The target is the CRISPR type III-B/RAMP module-associated protein Cmr5, from Bacillota.

Target sequence: MSAETALPSLDFLAAECSQKISAAIDPTDGNKKAQDMENLITKALGVLQEQGVYALFLFLLSRCGSGDEGENDEKRAAAVLVSELLVMLGKEPLGALQIGYLDKLDSASVSKQKTKILSHVADHIVRKNDTLFLVRDLFEQALIYARYTAKASKKGR

Starting binder, a minibinder of 65 residues: QSLAERALEAFPRIAPYLYPYYAGKVEAEDSEEEKEKLIKDFEEDIKDMRELVEEVAEVEAAEAQ

Here is the predicted structure of the unmutated complex.
Amino acid sequence: MSAETALPSLDFLAAECSQKISAAIDPTDGNKKAQDMENLITKALGVLQEQGVYALFLFLLSRCGSGDEGENDEKRAAAVLVSELLVMLGKEPLGALQIGYLDKLDSASVSKQKTKILSHVADHIVRKNDTLFLVRDLFEQALIYARYTAKASKKGR
Amino acid sequence: QSLAERALEAFPRIAPYLYPYYAGKVEAEDSEEEKEKLIKDFEEDIKDMRELVEEVAEVEAAEAQ
Repeated sequence: MSAETALPSLDFLAAECSQKISAAIDPTDGNKKAQDMENLITKALGVLQEQGVYALFLFLLSRCGSGDEGENDEKRAAAVLVSELLVMLGKEPLGALQIGYLDKLDSASVSKQKTKILSHVADHIVRKNDTLFLVRDLFEQALIYARYTAKASKKGR
Repeated sequence: QSLAERALEAFPRIAPYLYPYYAGKVEAEDSEEEKEKLIKDFEEDIKDMRELVEEVAEVEAAEAQ
């Protein structure tokens, strides 16, 4: 029996998000970028688990760089995390929840939109408990997957 | 509750988590050079968050006009 095309599961969305986060790791730069991403995700997971979604974005946005050369790779990783987590919220089946960020967003534009992003999180994500708990679980799963990928990318090239 | 007030409430809660994270890594590290780098990274994390909280308050005050 062939399966009909179905909307993606939340686990699929988390896995897809983690793959996009991992794609920002450049293996030609050796283990440093993977280590920087793993370190950042470890801190971010702790903040998310202990303090919640708003605190997560406050922390990550404070760490975002503009993508300038010479910036710490962890700062570039923070912008990737922000953009990919928010882009995930705009995908089906989450569209009905109206939690997706409305402006164009990629890692290069995060630093120009920090206050707007925080307002979006406050107004559309953390306002209602059902939405907050769903998003908290989704982000946690995506970050766990991404941390394992960053850790694994340090082995053999 | 305003965006600036929410950011001000969240900031003190994040710092206590970050201190044990960095303290544990410093304790496990043998190299004095690496310990100093970890302390600098912690200080940078705190500075960056303080600056963002201030930026949010400035933007919100400007928008209240």

Nothing here was tested in a laboratory: every structure and every effect on binding is a model's prediction.

## Methionine at position 6

What happens when Arg6, in the binder's first helix, is swapped to Met? The swap is predicted to be advantageous. Arginine rests against the target's Tyr54, and methionine keeps that contact while also reaching target Ala122. The backbone of binder Gln1 gains a hydrogen bond to target Arg127 as well.

An aromatic ring and an alanine make a largely nonpolar surface, which probably suits a flexible, uncharged side chain better than one with a charged tip. This design becomes the baseline.

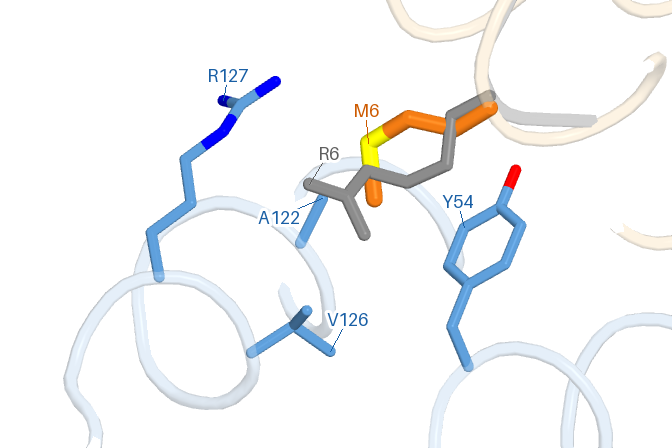
Arg6 to Met beside target Tyr54, Ala122, Val126 and Arg127, with the old side chain in gray, the new one in orange and the target's residues in blue. Dashes in these pictures mark polar contacts in a single prediction; the discussion ignores those that don't recur across predictions.

## Leucine at position 14

Does it matter if Ile14, further along the same helix, is changed to its isomer Leu? Predicted binding is reduced. Both side chains touch the target's Val47, Ala55 and Leu58, so the contacts alone do not explain the loss. Isoleucine branches closer to the backbone than leucine does, and that shape may fit this hydrophobic patch more closely. Ile14 stays.

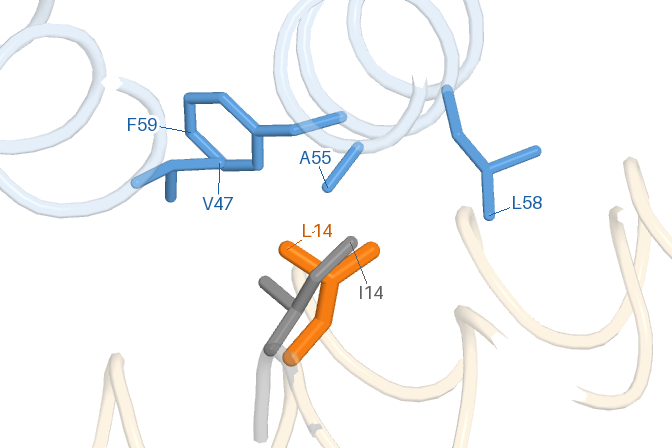
Ile14 to Leu, with target Val47, Ala55, Leu58 and Phe59.

## Threonine at position 49

How does the binder fare with Met49 to Thr, in its second helix? It underperforms the baseline in silico. Methionine lies against target Phe59 and Ser62. Threonine forms a hydrogen bond to Ser62 and touches target Leu58, but loses Phe59, while binder Met6 picks up target Val126.

The new hydrogen bond apparently does not repay the loss of a long nonpolar side chain against an aromatic ring. The baseline keeps Met49.

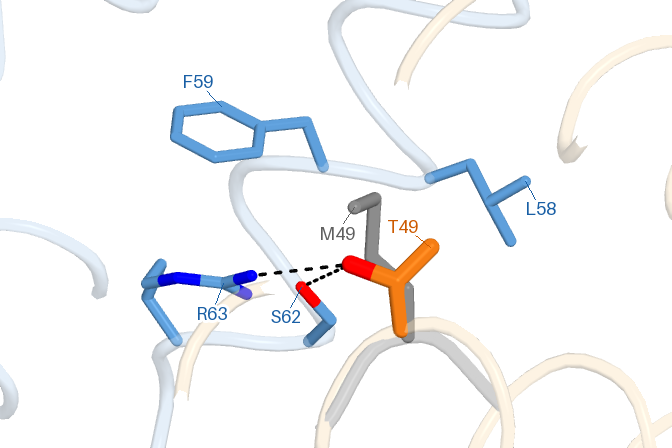
Met49 to Thr, with target Leu58, Phe59, Ser62 and Arg63.

## Aspartate at 1 and valine at 18

What comes of pairing Gln1 to Asp, at the binder's N-terminus, with Leu18 to Val in the first helix? Together they are predicted to be severely damaging. Position 1 still bonds to target Arg127 through its backbone, which any side chain can allow. At position 18, leucine touches target Lys43 and Phe59, whereas the shorter valine reaches only Phe59.

Thinner packing at 18 is a plausible cause, but neither swap is tested alone, so the loss cannot be assigned to one. Both are dropped.

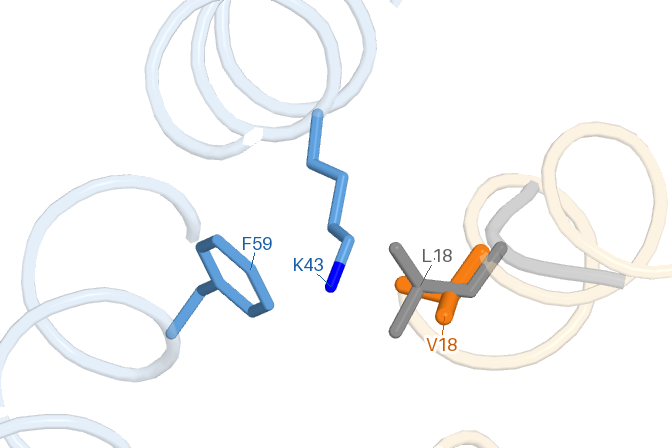
Leu18 to Val, with target Lys43 and Phe59.

## Leucine at position 53

What does the extra carbon of Val53 to Leu do in the second helix? It is expected to hurt. Valine touches target Leu58, yet the larger leucine makes no lasting contact with the target. Elsewhere, binder Glu44 gains a salt bridge to target Lys75, and Gln1 loses its bond to target Arg127.

A longer side chain does not necessarily point toward the target, and compact valine seems the better fit here. It is retained.

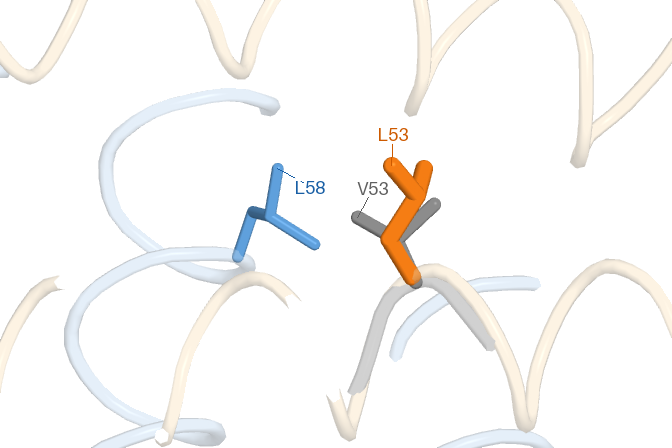
Val53 to Leu, with target Leu58.

## Phenylalanine at 14 and alanine at 44

Suppose Ile14 goes to Phe in the first helix and Glu44 to Ala in the second: what follows? This design falls far below the baseline in silico. The model cannot place the binder on the target with confidence, so there are no new contacts to interpret.

In the baseline, Ile14 sits among target Val47, Ala55 and Leu58, while Glu44 only grazes target Arg63. A bulky ring crowding the hydrophobic patch is the likelier explanation, though the paired swaps leave that unproven. Neither is kept.

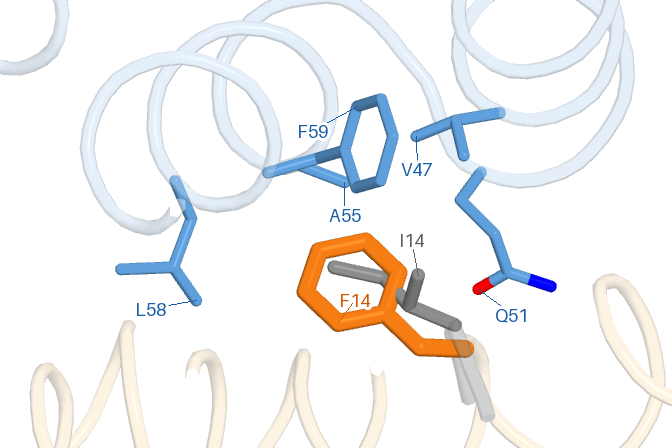
Ile14 to Phe, with target Val47, Gln51, Ala55, Leu58 and Phe59.

## Glycine at position 10

What is the effect of Ala10 to Gly, which removes a methyl group from the first helix? The swap is predicted to be damaging. Alanine touches target Tyr54, while glycine merely brushes target Leu58. Binder Leu3 also loses Tyr54, Met49 loses target Phe59, and Gln1 loses its bond to target Arg127. A salt bridge appears between binder Glu55 and target Lys114.

Glycine offers no side chain for packing and tends to destabilize helices, either of which could account for these scattered losses. Ala10 remains.

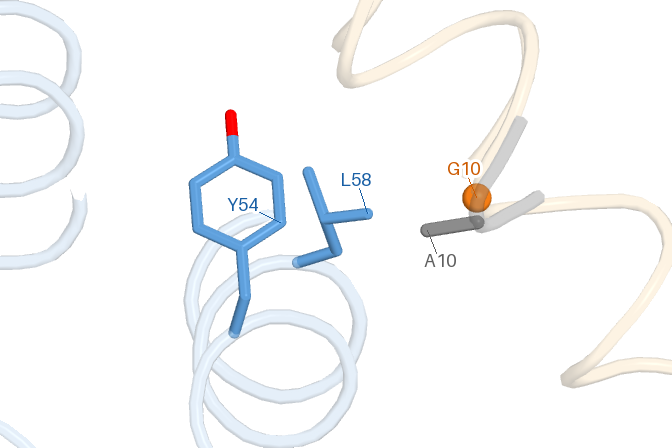
Ala10 to Gly, with target Tyr54 and Leu58.

## Phenylalanine at position 21

Does the hydroxyl of the binder's first-helix Tyr21 matter, as judged by Tyr21 to Phe? Predicted binding is essentially unchanged. Phenylalanine lies against target Thr42 and Lys43 just as tyrosine does, and also touches target Asn39. This suggests that the ring does the work and the hydroxyl adds little. With no clear gain, the baseline keeps tyrosine.

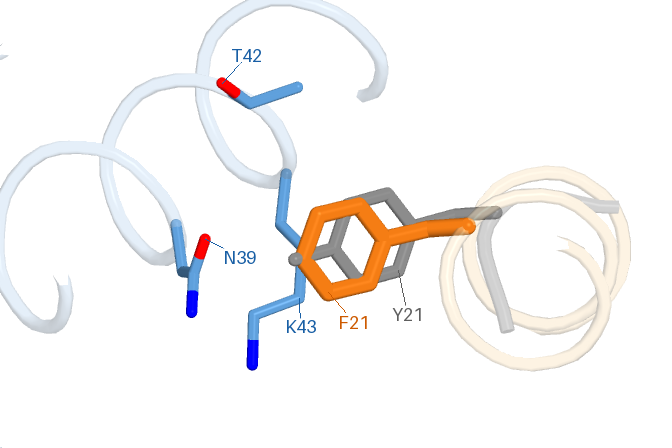
Tyr21 to Phe, with target Asn39, Thr42 and Lys43.

## Leucine at position 21

And what about Tyr21 to Leu, which is hydrophobic but has no ring? Here predicted binding is reduced. Leucine holds on to target Lys43 but loses Thr42. Binder Asp45 is no longer close to the like-charged target Glu74, yet any relief this brings does not make up the difference.

A broad, flat ring can probably span Thr42 and the hydrocarbon stem of Lys43 in a way leucine cannot. Tyr21 stays.

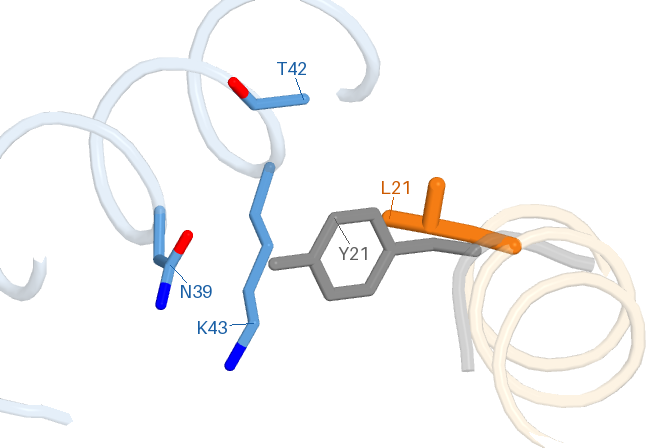
Tyr21 to Leu, with target Asn39, Thr42 and Lys43.

## Serine at 7 and glutamate at 45

How do Ala7 to Ser in the first helix and Asp45 to Glu in the second work out together? The pair is expected to help. Ala7 bonds to target Tyr54 through its backbone, while serine, which brings a hydroxyl, hydrogen-bonds to Tyr54 and also touches target Leu58. Glu45 keeps aspartate's salt bridges to target Lys43 and Arg63 and, being longer, packs against both, though it remains near the negative target Glu74. Meanwhile, binder Met6 gains target Val126, and Ala10 shifts from Tyr54 to target Ala55.

Both swaps seem to add packing while preserving polar bonds, and either could be responsible. They enter the new baseline together.

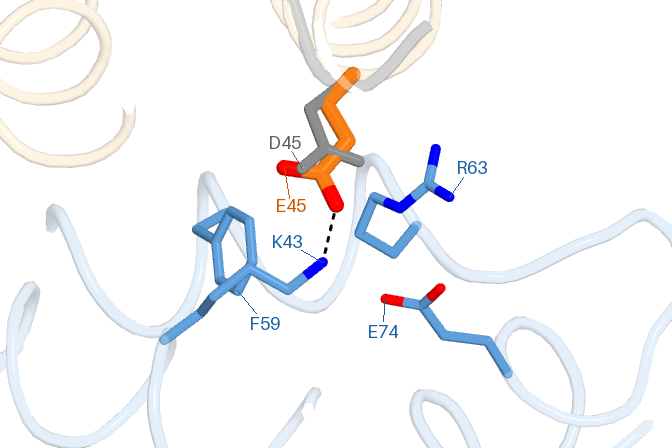
Asp45 to Glu, with target Lys43, Phe59, Arg63 and Glu74.

## Tyrosine at position 59

What does Val59 to Tyr do, late in the binder's second helix? It is predicted to be tolerated, with about the same outcome as the baseline. The large ring touches target Thr115 just as valine does and finds no further partner. Binder Leu52 gains target Leu118, while Ser7 loses target Leu58. This position probably lies at an edge with room to spare, and Val59 is left in place.

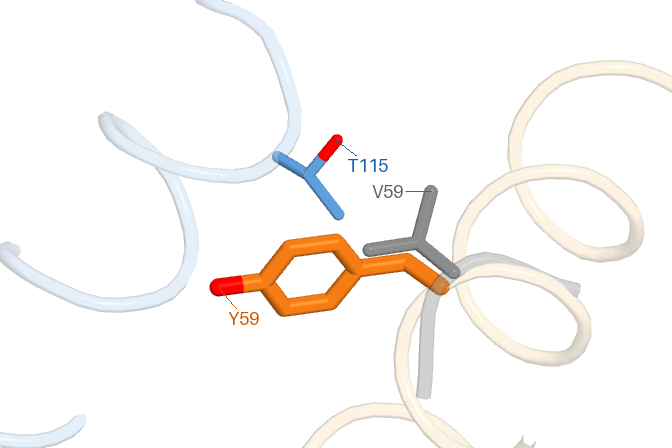
Val59 to Tyr, with target Thr115.

## Lysine at position 52

How does the second helix respond to the positive charge of Leu52 to Lys? Predicted binding is sharply reduced. Leucine nestles against target Leu58, Leu61, Ser62 and Lys114. Lysine retains Ser62 and Lys114 but loses both leucines.

The swap gives up hydrophobic packing and puts a positive side chain beside the target's own Lys114, and both probably contribute to the drop. Leu52 is kept.

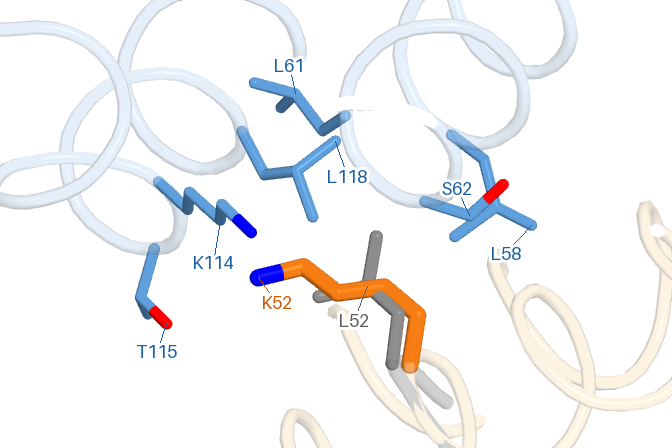
Leu52 to Lys, with target Leu58, Leu61, Ser62, Lys114, Thr115 and Leu118.

## Tyrosine at position 49

What if the binder's Met49 goes to Tyr, a larger side chain this time? The design underperforms in silico by a wide margin. Tyrosine keeps methionine's contacts with target Phe59 and Ser62 and adds Leu58. However, binder Ile14 and Val53 both lose Leu58, and binder Tyr22 stops packing against target Lys43. Binder Arg13 gains hydrogen bonding to target Gln51, and Tyr17 gains contact with Lys43.

The rigid ring seems to win its place by displacing neighbors that already fit well. The swap is discarded.

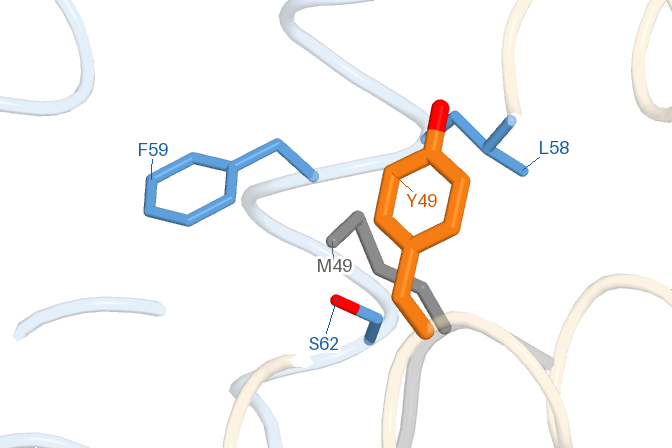
Met49 to Tyr, with target Leu58, Phe59 and Ser62.

## Glutamate at position 21

Where does a negative charge lead, with Tyr21 to Glu in the first helix? It is expected to hurt badly. Tyrosine covers target Thr42 and Lys43, whereas glutamate hardly reaches Lys43 and forms no salt bridge with it. Binder Glu45 also loses its salt bridge to target Arg63.

A nearby lysine does not guarantee a good site for an acid. Taken with the Phe and Leu results, this suggests that position 21 needs a broad nonpolar face, and the baseline is unchanged.

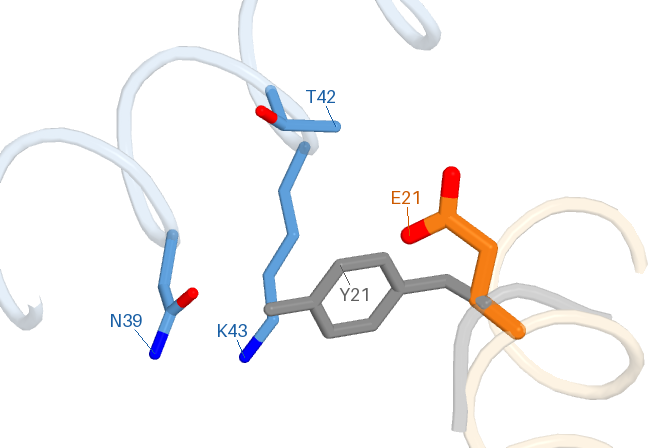
Tyr21 to Glu, with target Asn39, Thr42 and Lys43.

## Phenylalanine at position 49

Does a ring without a hydroxyl behave differently, in Met49 to Phe? This swap, too, is predicted to be strongly damaging. Like tyrosine, phenylalanine adds target Leu58 to the contacts with Phe59 and Ser62. Again binder Ile14 loses Leu58 and Tyr22 loses its packing on target Lys43, and this time Ala10 loses target Ala55.

The similar outcomes point to the ring's bulk as the problem. Met49 stays, apparently long enough to reach Phe59, unlike threonine, yet slim enough to leave its neighbors in place.

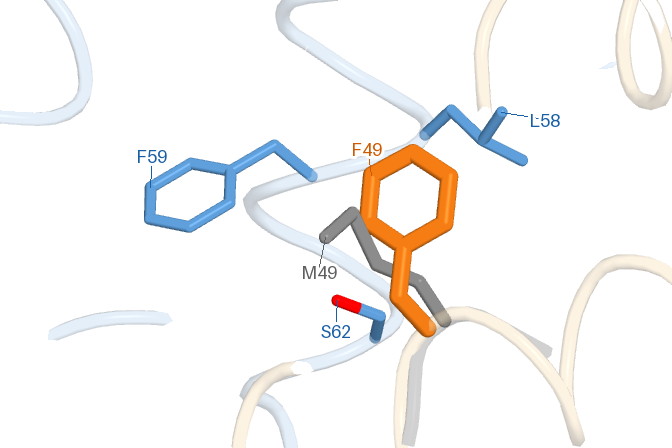
Met49 to Phe, with target Leu58, Phe59 and Ser62.

## Threonine at position 17

What results from Tyr17 to Thr, a much smaller residue in the first helix? It outperforms the baseline in silico. Threonine keeps tyrosine's contacts with target Gly46, Val47 and Glu50, and adds hydrogen bonds to Glu50 and Gln51. Binder Arg13 also gains a hydrogen bond to Gln51, and Leu18 now touches Val47.

The shorter side chain probably brings its hydroxyl within reach of these polar partners while letting its neighbors settle closer. The swap is carried forward.

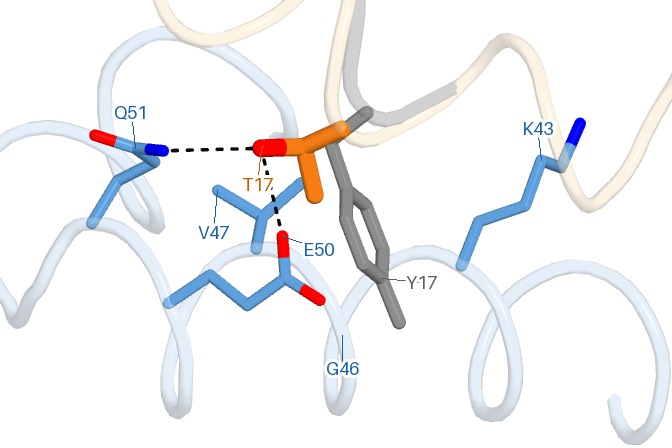
Tyr17 to Thr, with target Lys43, Gly46, Val47, Glu50 and Gln51.

## What the predictions favor

The best design combines Arg6 to Met, Ala7 to Ser, Tyr17 to Thr and Asp45 to Glu. It far outperforms the starting binder in silico, and its interface is modelled with confidence.

Final binder: QSLAEMSLEAFPRIAPTLYPYYAGKVEAEDSEEEKEKLIKDFEEEIKDMRELVEEVAEVEAAEAQ

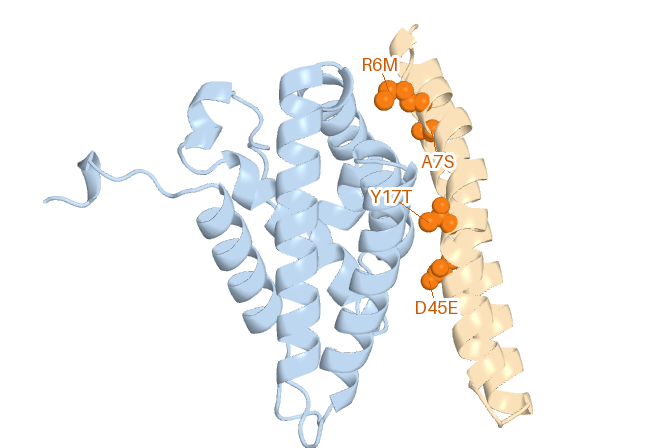
The whole final complex, with the target in pale blue, the binder in pale orange and the side chains that differ from the start as orange spheres.

The predictions favor closely fitted nonpolar side chains over the target's Val47, Ala55, Leu58, Phe59 and Leu61. The binder supplies them with Ala10, Ile14, Met49, Leu52 and Val53, along with Leu18, which was changed only as part of a pair. Beyond that patch, they favor methionine at 6, against target Tyr54, Ala122 and Val126, and an aromatic ring at 21, either Tyr or Phe, across target Thr42 and Lys43. Position 59 accepts Val or Tyr.

Polar side chains are favored where they have partners. Binder Thr17 bonds to target Glu50 and Gln51, Ser7 bonds to target Tyr54, and Glu45 bridges target Lys43 and Arg63, although the evidence for Ser7 and Glu45 is only joint.

The predictions argue against lysine at 52, glutamate or leucine at 21, aromatic rings or threonine at 49, glycine at 10, and leucine at 14 or 53. On this target, a new contact appears worthwhile mainly when it leaves the surrounding packing intact.